The target is Ner, the Mu phage transcriptional regulator, from Gammaproteobacteria.

Target sequence: MERFDRDWHKADIKAALEKAGTNYEKLAEEHGIAGSTLRNALRFKYPKCERIIAQKIGVEPEVIWPSRYSQKCA

Starting antibody Fv, numbered sequentially along each chain: VH: QVQLQQSGAELMKPGASVKISCKATGYTGTDLFLAWVKQRPGHGLEWIGEIAVQFGLTNYNEKFKGKATFTADTSSNTAYMQLSSLTSEDSAVYYCARVDDELFVITYWGQGTTLTVSS VL: DIQMTQTTSSLSASLGDRVTISCRASQDLSDDLNWYQQKPDGTVKLLIYYASRLHSGVPSRFSGSGSGTDYSLTISNLEQEDIATYFCQQDYPSPLTFGGGTKLEIK

This is the structural model for those sequences.
Amino acid sequence: MERFDRDWHKADIKAALEKAGTNYEKLAEEHGIAGSTLRNALRFKYPKCERIIAQKIGVEPEVIWPSRYSQKCA
Amino acid sequence: QVQLQQSGAELMKPGASVKISCKATGYTGTDLFLAWVKQRPGHGLEWIGEIAVQFGLTNYNEKFKGKATFTADTSSNTAYMQLSSLTSEDSAVYYCARVDDELFVITYWGQGTTLTVSS
Amino acid sequence: DIQMTQTTSSLSASLGDRVTISCRASQDLSDDLNWYQQKPDGTVKLLIYYASRLHSGVPSRFSGSGSGTDYSLTISNLEQEDIATYFCQQDYPSPLTFGGGTKLEIK
């Protein structure tokens, strides 16, 4: 069983958007934001932009960025 | 050409706080991403974290949470790093560096700011 | 955290030599590996990104290679100005980590 707790590589996210018929610039335009704003989710925890990207790809954000959505029990 | 000018060297007492500045010039983009990096003598480089200046978004290395705080002045393209509760382990050279906003690679580095903490 | 290891902490070489600096990661980086040069005066410059892509303005005698967990920086035709410490750095999500550095001296 492969490990599946790794965040997607930024190249894989870009490829998934291309397979969905879009890119960062087109997707950002649909939501009234700059493409660079949307790409912020690649480097920073940015829930709004994460949801935009994940919805377009057809998965939940925690599938793409499991490290950002882990829940801790003390 | 992006250039990063950091504030000058600091000599501080233990327990004090210090604020190091990093001013970007020659930058015309919409997003200025800056990383902060620590280098102690005889040690390698440690990434402290980064800030997206125009958005106030920050990302800290967990090791430095509570030690370092990033702020910025978007009108002057200046980022700041405050280091609190200084100890001798904070004596280091601190760099700010531009992160490319498309590739997310650290590219252009400031000249470094030397911090010395001694009693 | 991803650990980056440069097992050689210092190298001595002659002008005109070819030197290779190695870097090993604790896990696969998918070529998200960069190389930096730090001159003795503290100046730091990006040399190579994405394992093998030469940054603008960097002399072609610098090259990067490798994949997975094992990466190398090669300097051909060594020049006096290449006296520096060389760091590898993984560009994976937080925290970013650097190798310990390899100091290059010319005899």
């Amino acid at each position: 069983m492969e490990r599946f707790d790794r965040d997607w590589h930024k190249a894989d996210i870009k490829a998934a958007l291309e397979k969905a018929g879009t890119n960062y610039e087109k997707l950002a335009e649909e939501h009234g934001i700059a493409g660079s704003t949307l790409r912020n989710a690649l480097r920073f925890k940015y829930p709004k932009c994460e949801r935009i990207i994940a919805q377009k790809i057809g998965v939940e954000p925690e599938v793409i960025w499991p490290s950002r959505y882990s829940q801790k029990c003390a | 050409q992006v250039q990063l000018q950091q504030s000058g060297a600091e000599l501080m007492k233990p327990g004090a706080s210090v604020k190091i500045s990093c001013k970007a010039t020659g930058y015309t983009g919409t997003d200025l991403f800056l990383a902060w990096v620590k280098q102690r003598p005889g040690h390698g480089l440690e990434w402290i974290g980064e800030i997206a200046v125009q958005f106030g978004l920050t990302n800290y290395n967990e090791k430095f949470k509570g030690k370092a705080t990033f702020t910025a002045d978007t009108s002057s393209n200046t980022a700041y790093m405050q280091l609190s509760s200084l100890t001798s382990e904070d004596s280091a050279v601190y760099y700010c560096a531009r992160v490319d906003d498309e590739l997310f690679v650290i590219t252009y580095w400031g000249q470094g700011t030397t911090l010395t903490v001694s009693s | 955290d991803i650990q980056m290891t440069q097992t050689t902490s210092s190298l001595s070489a002659s002008l005109g030599d070819r030197v290779t600096i190695s870097c090993r990661a604790s896990q696969d980086l998918s070529d998200d590996l960069n190389w930096y040069q730090q001159k003795p005066d503290g100046t730091v410059k990006l040399l190579i990104y994405y394992a093998s892509r030469l940054h603008s303005g960097v002399p072609s005698r610098f090259s990067g290679s490798g994949s997975g967990t094992d990466y190398s920086l090669t300097i051909s035709n060594l020049e006096q100005e290449d006296i520096a410490t060389y760091f590898c750095q993984q560009d994976y999500p937080s925290p970013l980590t650097f190798g310990g550095g390899t100091k290059l001296e010319i005899k």

Every structure here is a computed model of target and binder, and every binding outcome is a prediction from those models, not a measurement.

## Valine at VL 32

The first mutant, VL D32→V, is predicted to diminish binding. In the starting design, this CDR-L1 aspartate rests against the target's H9, hydrogen-bonds to it, and forms a salt bridge with the target's K10. Valine can make neither polar interaction, which may explain the loss. The mutant yields no reliable bound model, though, so we cannot inspect its contacts. The starting design remains the parent sequence.

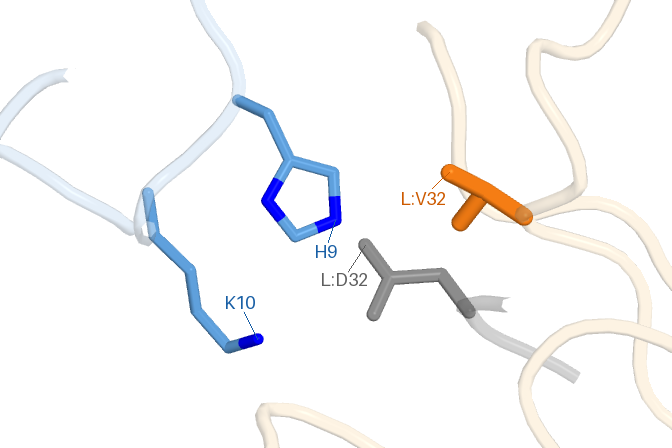
VL D32→V beside target H9 and K10, with the old side chain in gray, the new one in orange and the target's residues in blue. Here and below, any dashes link polar atoms that lie close in one sampled model; the text counts only contacts that most of the models share.

## Threonine at VL 32

At the same position, VL D32→T is predicted to leave binding about the same. Threonine gives up the salt bridge and the packing but keeps a hydrogen bond to target H9, while VH F55 picks up contact with target N40. Threonine is shaped much like valine but carries a hydroxyl, so the comparison suggests that hydrogen bonding matters more here than charge. We keep the aspartate.

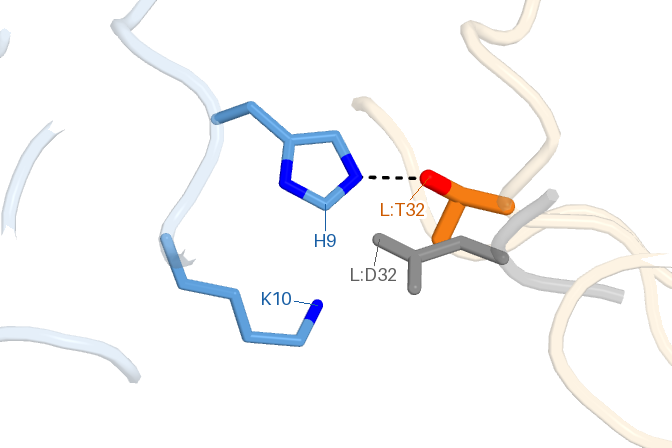
VL D32→T with target H9 and K10.

## VH 31 and VH 106

Next comes VH D31→N + VH I106→S, which is predicted to boost binding greatly. In CDR-H1, the aspartate hydrogen-bonds to target S36, whereas the asparagine bonds to target N40. An amide can both donate and accept hydrogen bonds, a plausible fit for this polar stretch of helix. In CDR-H3, the isoleucine only grazes target R43, and the serine has no lasting contact with the target. We cannot divide the credit between the swaps, and both enter the parent sequence.

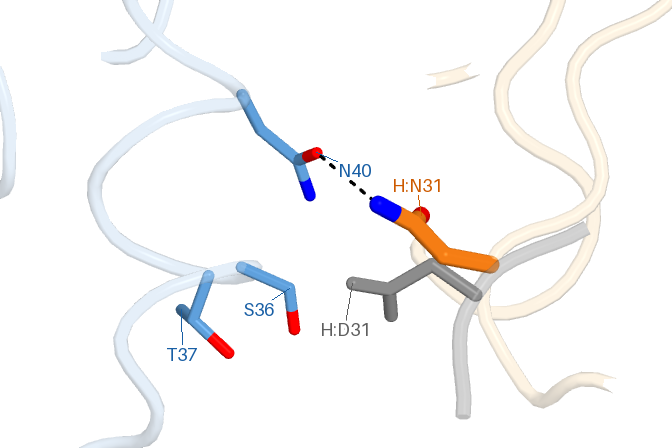
VH D31→N with target S36, T37 and N40.

## Leucine at VH 52

VH A52→L is predicted to diminish binding. The small CDR-H2 alanine sits against target F44. Leucine keeps that contact and reaches target N40 too, while VH F33 loses touch with N40. A larger hydrophobic group might seem a natural partner for an aromatic ring, but here it probably crowds its neighbors. Alanine stays.

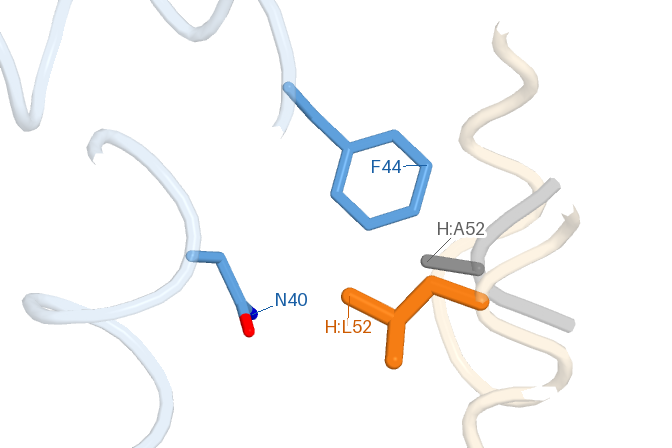
VH A52→L with target N40 and F44.

## VH 104 and VL 30

For VH F104→Q + VL S30→I, the prediction is a boost in binding. The CDR-H3 phenylalanine lies against target K10, L42 and R43, and bonds to R43 through its own backbone. Glutamine preserves that packing and bonds to R43 through its side chain instead. In CDR-L1, isoleucine settles against target H9, which serine hardly reaches.

Nearby, VH V99 gains packing against target R43 as VH E50 loses it, and VH D101 gains contact with target S36 and a salt bridge to target R39. Either swap could be responsible for the improvement, and we carry both forward.

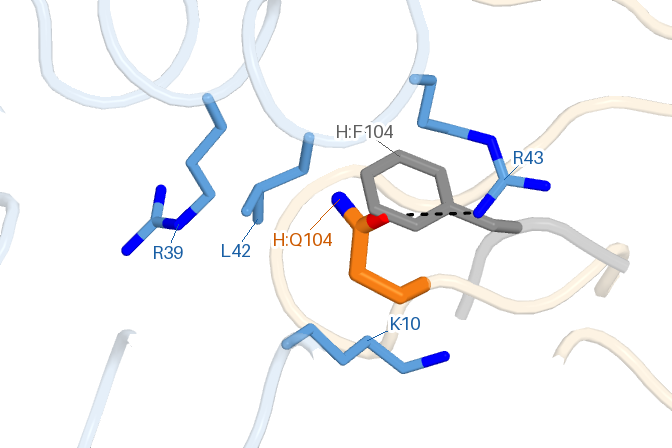
VH F104→Q with target K10, R39, L42 and R43.

## VH 52 and VL 92

VH A52→E + VL Y92→H is predicted to diminish binding sharply. The CDR-L3 tyrosine packs against target R6 and H9 and hydrogen-bonds to the backbone of target D7; the shorter histidine holds none of these contacts steadily. Glutamate, like leucine earlier, extends from target F44 to N40. VH N31 and VH F33 both lose their hold on N40, and the bond from VH Q104 to target R43 shifts from side chain to backbone. Crowding and a lost anchor may both contribute. The parent sequence stands.

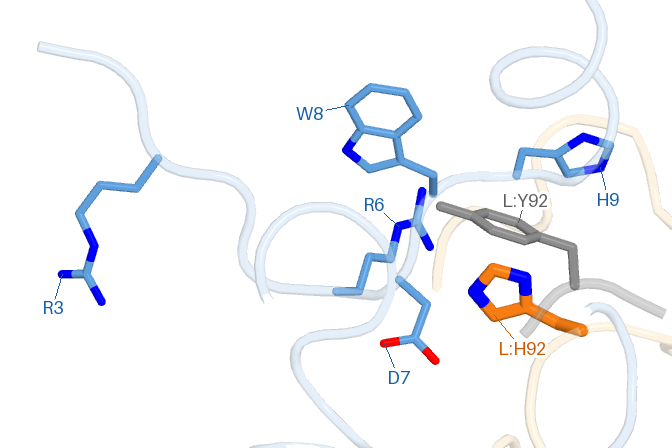
VL Y92→H with target R3, R6, D7, W8 and H9.

## Glutamate at VL 92

On its own, VL Y92→E is also predicted to diminish binding sharply. Glutamate still touches target H9 but loses R6 and the bond to the D7 backbone. New contacts from VH E50 and VH Q104 to target R43 do not compensate. This single swap isolates the position, and suggests that the target's loop suits a long aromatic side chain with a hydrogen-bond donor at its tip. We retain tyrosine.

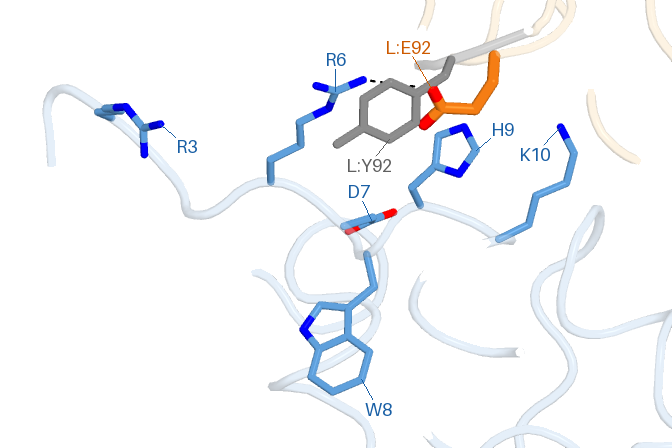
VL Y92→E with target R3, R6, D7, W8, H9 and K10.

## VH 31 and VH 104

With VH N31→K + VH Q104→D, we have a mutant predicted to diminish binding severely. In the parent sequence, the asparagine bonds to target N40 and the backbone of S36. Lysine merely leans on S36 and brings a positive charge close to target R39. Aspartate forms salt bridges with target K10 and R43 but gives up glutamine's packing against L42 and R43, and VH D101 loses target S36. Repulsion and poorer packing may outweigh the new charge pairs. Neither swap is kept.

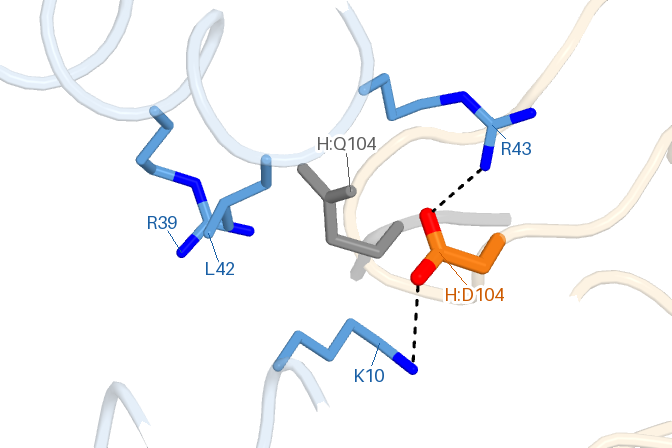
VH Q104→D with target K10, R39, L42 and R43.

## VH 50 and VH 52

The CDR-H2 pair VH E50→Y + VH A52→H is predicted to diminish binding. Tyrosine keeps contact with target F44 and packs against R43, but replaces glutamate's salt bridge to that arginine with a hydrogen bond. Histidine, like alanine, touches F44. Meanwhile, VH N31 loses both its hydrogen bonds and VH F33 loses target N40. The missing charge, the added bulk or both could be the cause, and the parent sequence is unchanged.

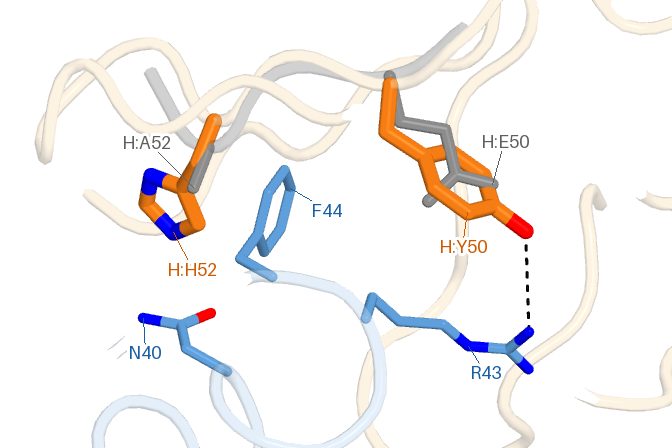
VH E50→Y + VH A52→H with target N40, R43 and F44.

## VH 31 and VL 92

A large drop in binding is predicted for VH N31→D + VL Y92→F. The restored aspartate hydrogen-bonds to target S36 and T37 but no longer to N40. Phenylalanine, which is tyrosine without its hydroxyl, keeps target H9 and loses both R6 and the D7 backbone bond. That echoes the glutamate mutant at VL 92 and hints that a ring alone is not enough, although the aspartate may share the blame. We drop both swaps.

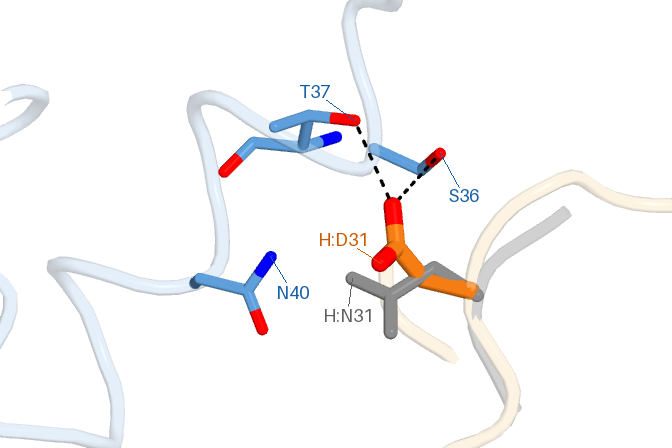
VH N31→D with target S36, T37 and N40.

## Isoleucine at VH 33

VH F33→I is predicted to boost binding. The CDR-H1 phenylalanine touches target N40, R43 and F44, while isoleucine touches only F44. The shrinking set of contacts does not itself explain the gain. Perhaps a smaller hydrophobic side chain fits this tight region more comfortably. This mutant becomes the parent sequence.

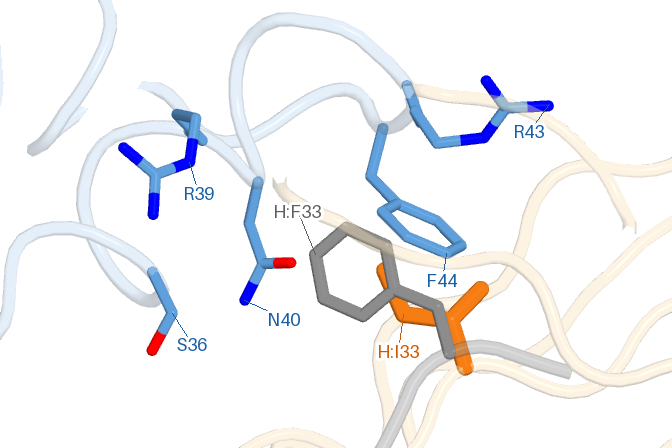
VH F33→I with target S36, R39, N40, R43 and F44.

## VH 104 and VL 30 revisited

VH Q104→Y + VL I30→L is predicted to diminish binding markedly. Leucine covers target H9 as isoleucine does. Tyrosine keeps the packing against target K10, L42 and R43, bonds to the backbone of R39, and binds R43 through its own backbone in place of glutamine's side-chain bond. However, VH V99 loses target R43, and VH D101 loses both target S36 and its backbone bond to R39. The ring may be unsettling the rest of CDR-H3. We keep the parent sequence.

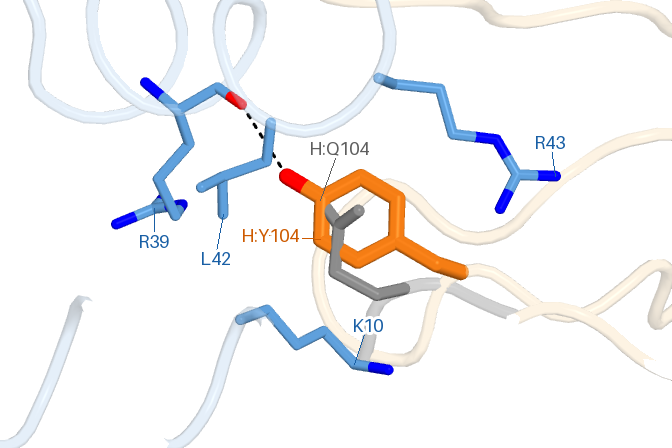
VH Q104→Y with target K10, R39, L42 and R43.

## Leucine at VH 51

VH I51→L leaves predicted binding essentially unchanged. Both side chains only brush target F44 from CDR-H2, so exchanging these similar hydrophobic residues probably alters little that the target meets. Isoleucine remains.

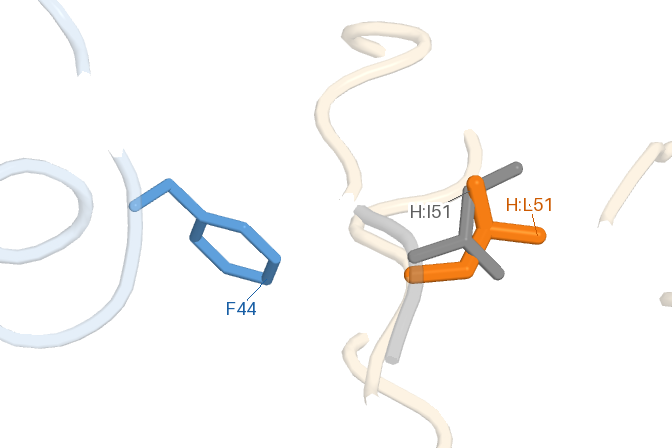
VH I51→L with target F44.

## VH 55 and VH 104

Together, VH F55→I + VH Q104→E are predicted to diminish binding. In CDR-H2, isoleucine trades phenylalanine's contact with target T37 for N40 and Y46, and VH L57 loses target N40. Glutamate makes a salt bridge with target R43 but no longer touches L42, while VH D101 loses target S36 and its salt bridge to R39. As with aspartate at VH 104, a new charge pair may come at the expense of neighboring contacts, though we cannot separate the swaps. Neither goes forward.

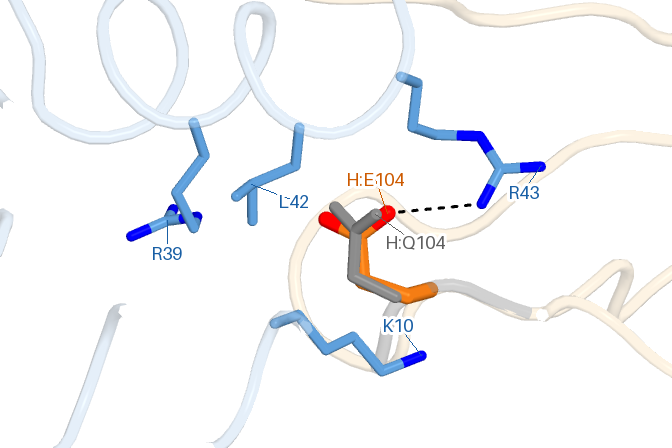
VH Q104→E with target K10, R39, L42 and R43.

## VH 101 and VL 30

For VH D101→I + VL I30→L, binding is predicted to hold roughly steady. The CDR-H3 aspartate touches target S36 and holds R39 through a salt bridge and a backbone hydrogen bond. Isoleucine instead packs against target R39 and R43, which may make up the difference. Leucine again covers target H9. Its apparent tolerance here points toward tyrosine as the trouble in the earlier VH Q104→Y + VL I30→L mutant, without proving it. The parent sequence stays.

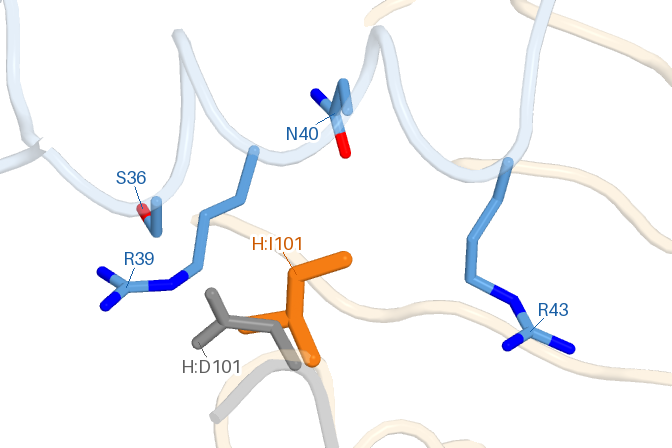
VH D101→I with target S36, R39, N40 and R43.

## What the predictions favor

The best design overall carries VH D31→N + VH F33→I + VH F104→Q + VH I106→S + VL S30→I. Its modeled interface is confident, and it is predicted to bind far better than the starting design.

Final sequence: VH: QVQLQQSGAELMKPGASVKISCKATGYTGTNLILAWVKQRPGHGLEWIGEIAVQFGLTNYNEKFKGKATFTADTSSNTAYMQLSSLTSEDSAVYYCARVDDELQVSTYWGQGTTLTVSS VL: DIQMTQTTSSLSASLGDRVTISCRASQDLIDDLNWYQQKPDGTVKLLIYYASRLHSGVPSRFSGSGSGTDYSLTISNLEQEDIATYFCQQDYPSPLTFGGGTKLEIK

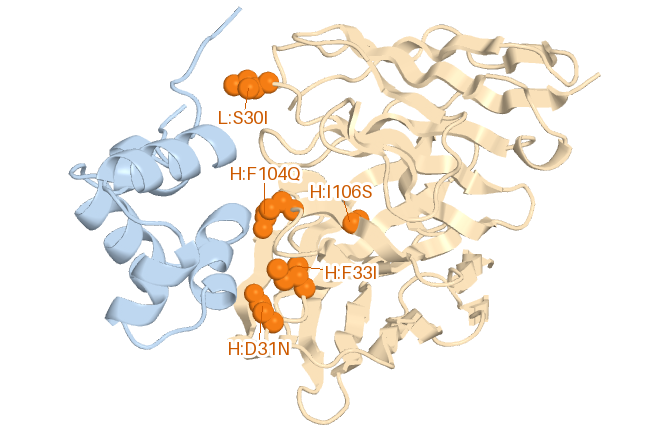
The whole final complex, with the target in pale blue, the binder in pale orange and the side chains that differ from the start as orange spheres.

Around target R43, the predictions favor acidic partners at VH E50 and VL D91, with VH V99 packing alongside. At VH 104 they favor a neutral glutamine that also reaches target K10 and L42. Designs with aromatic or acidic residues there fare worse, though always in combination with another swap.

Around target F44, they favor modest hydrophobic side chains: isoleucine at VH 33 and alanine at VH 52, supported by VH L57 and VH N59. On the adjoining helix, the favored design has an amide at VH 31 linking target S36 and N40, while VH 101 appears to accept either charge pairing or packing with target R39.

For the target's stretch from R6 to K10, the predictions favor tyrosine at VL 92, a hydrogen-bonding side chain at VL 32, and isoleucine or leucine at VL 30. They argue against replacing that tyrosine, making VL 32 nonpolar, enlarging VH 52, or placing a positive charge near target R39. Extra contacts and salt bridges alone are no assurance of better predicted binding.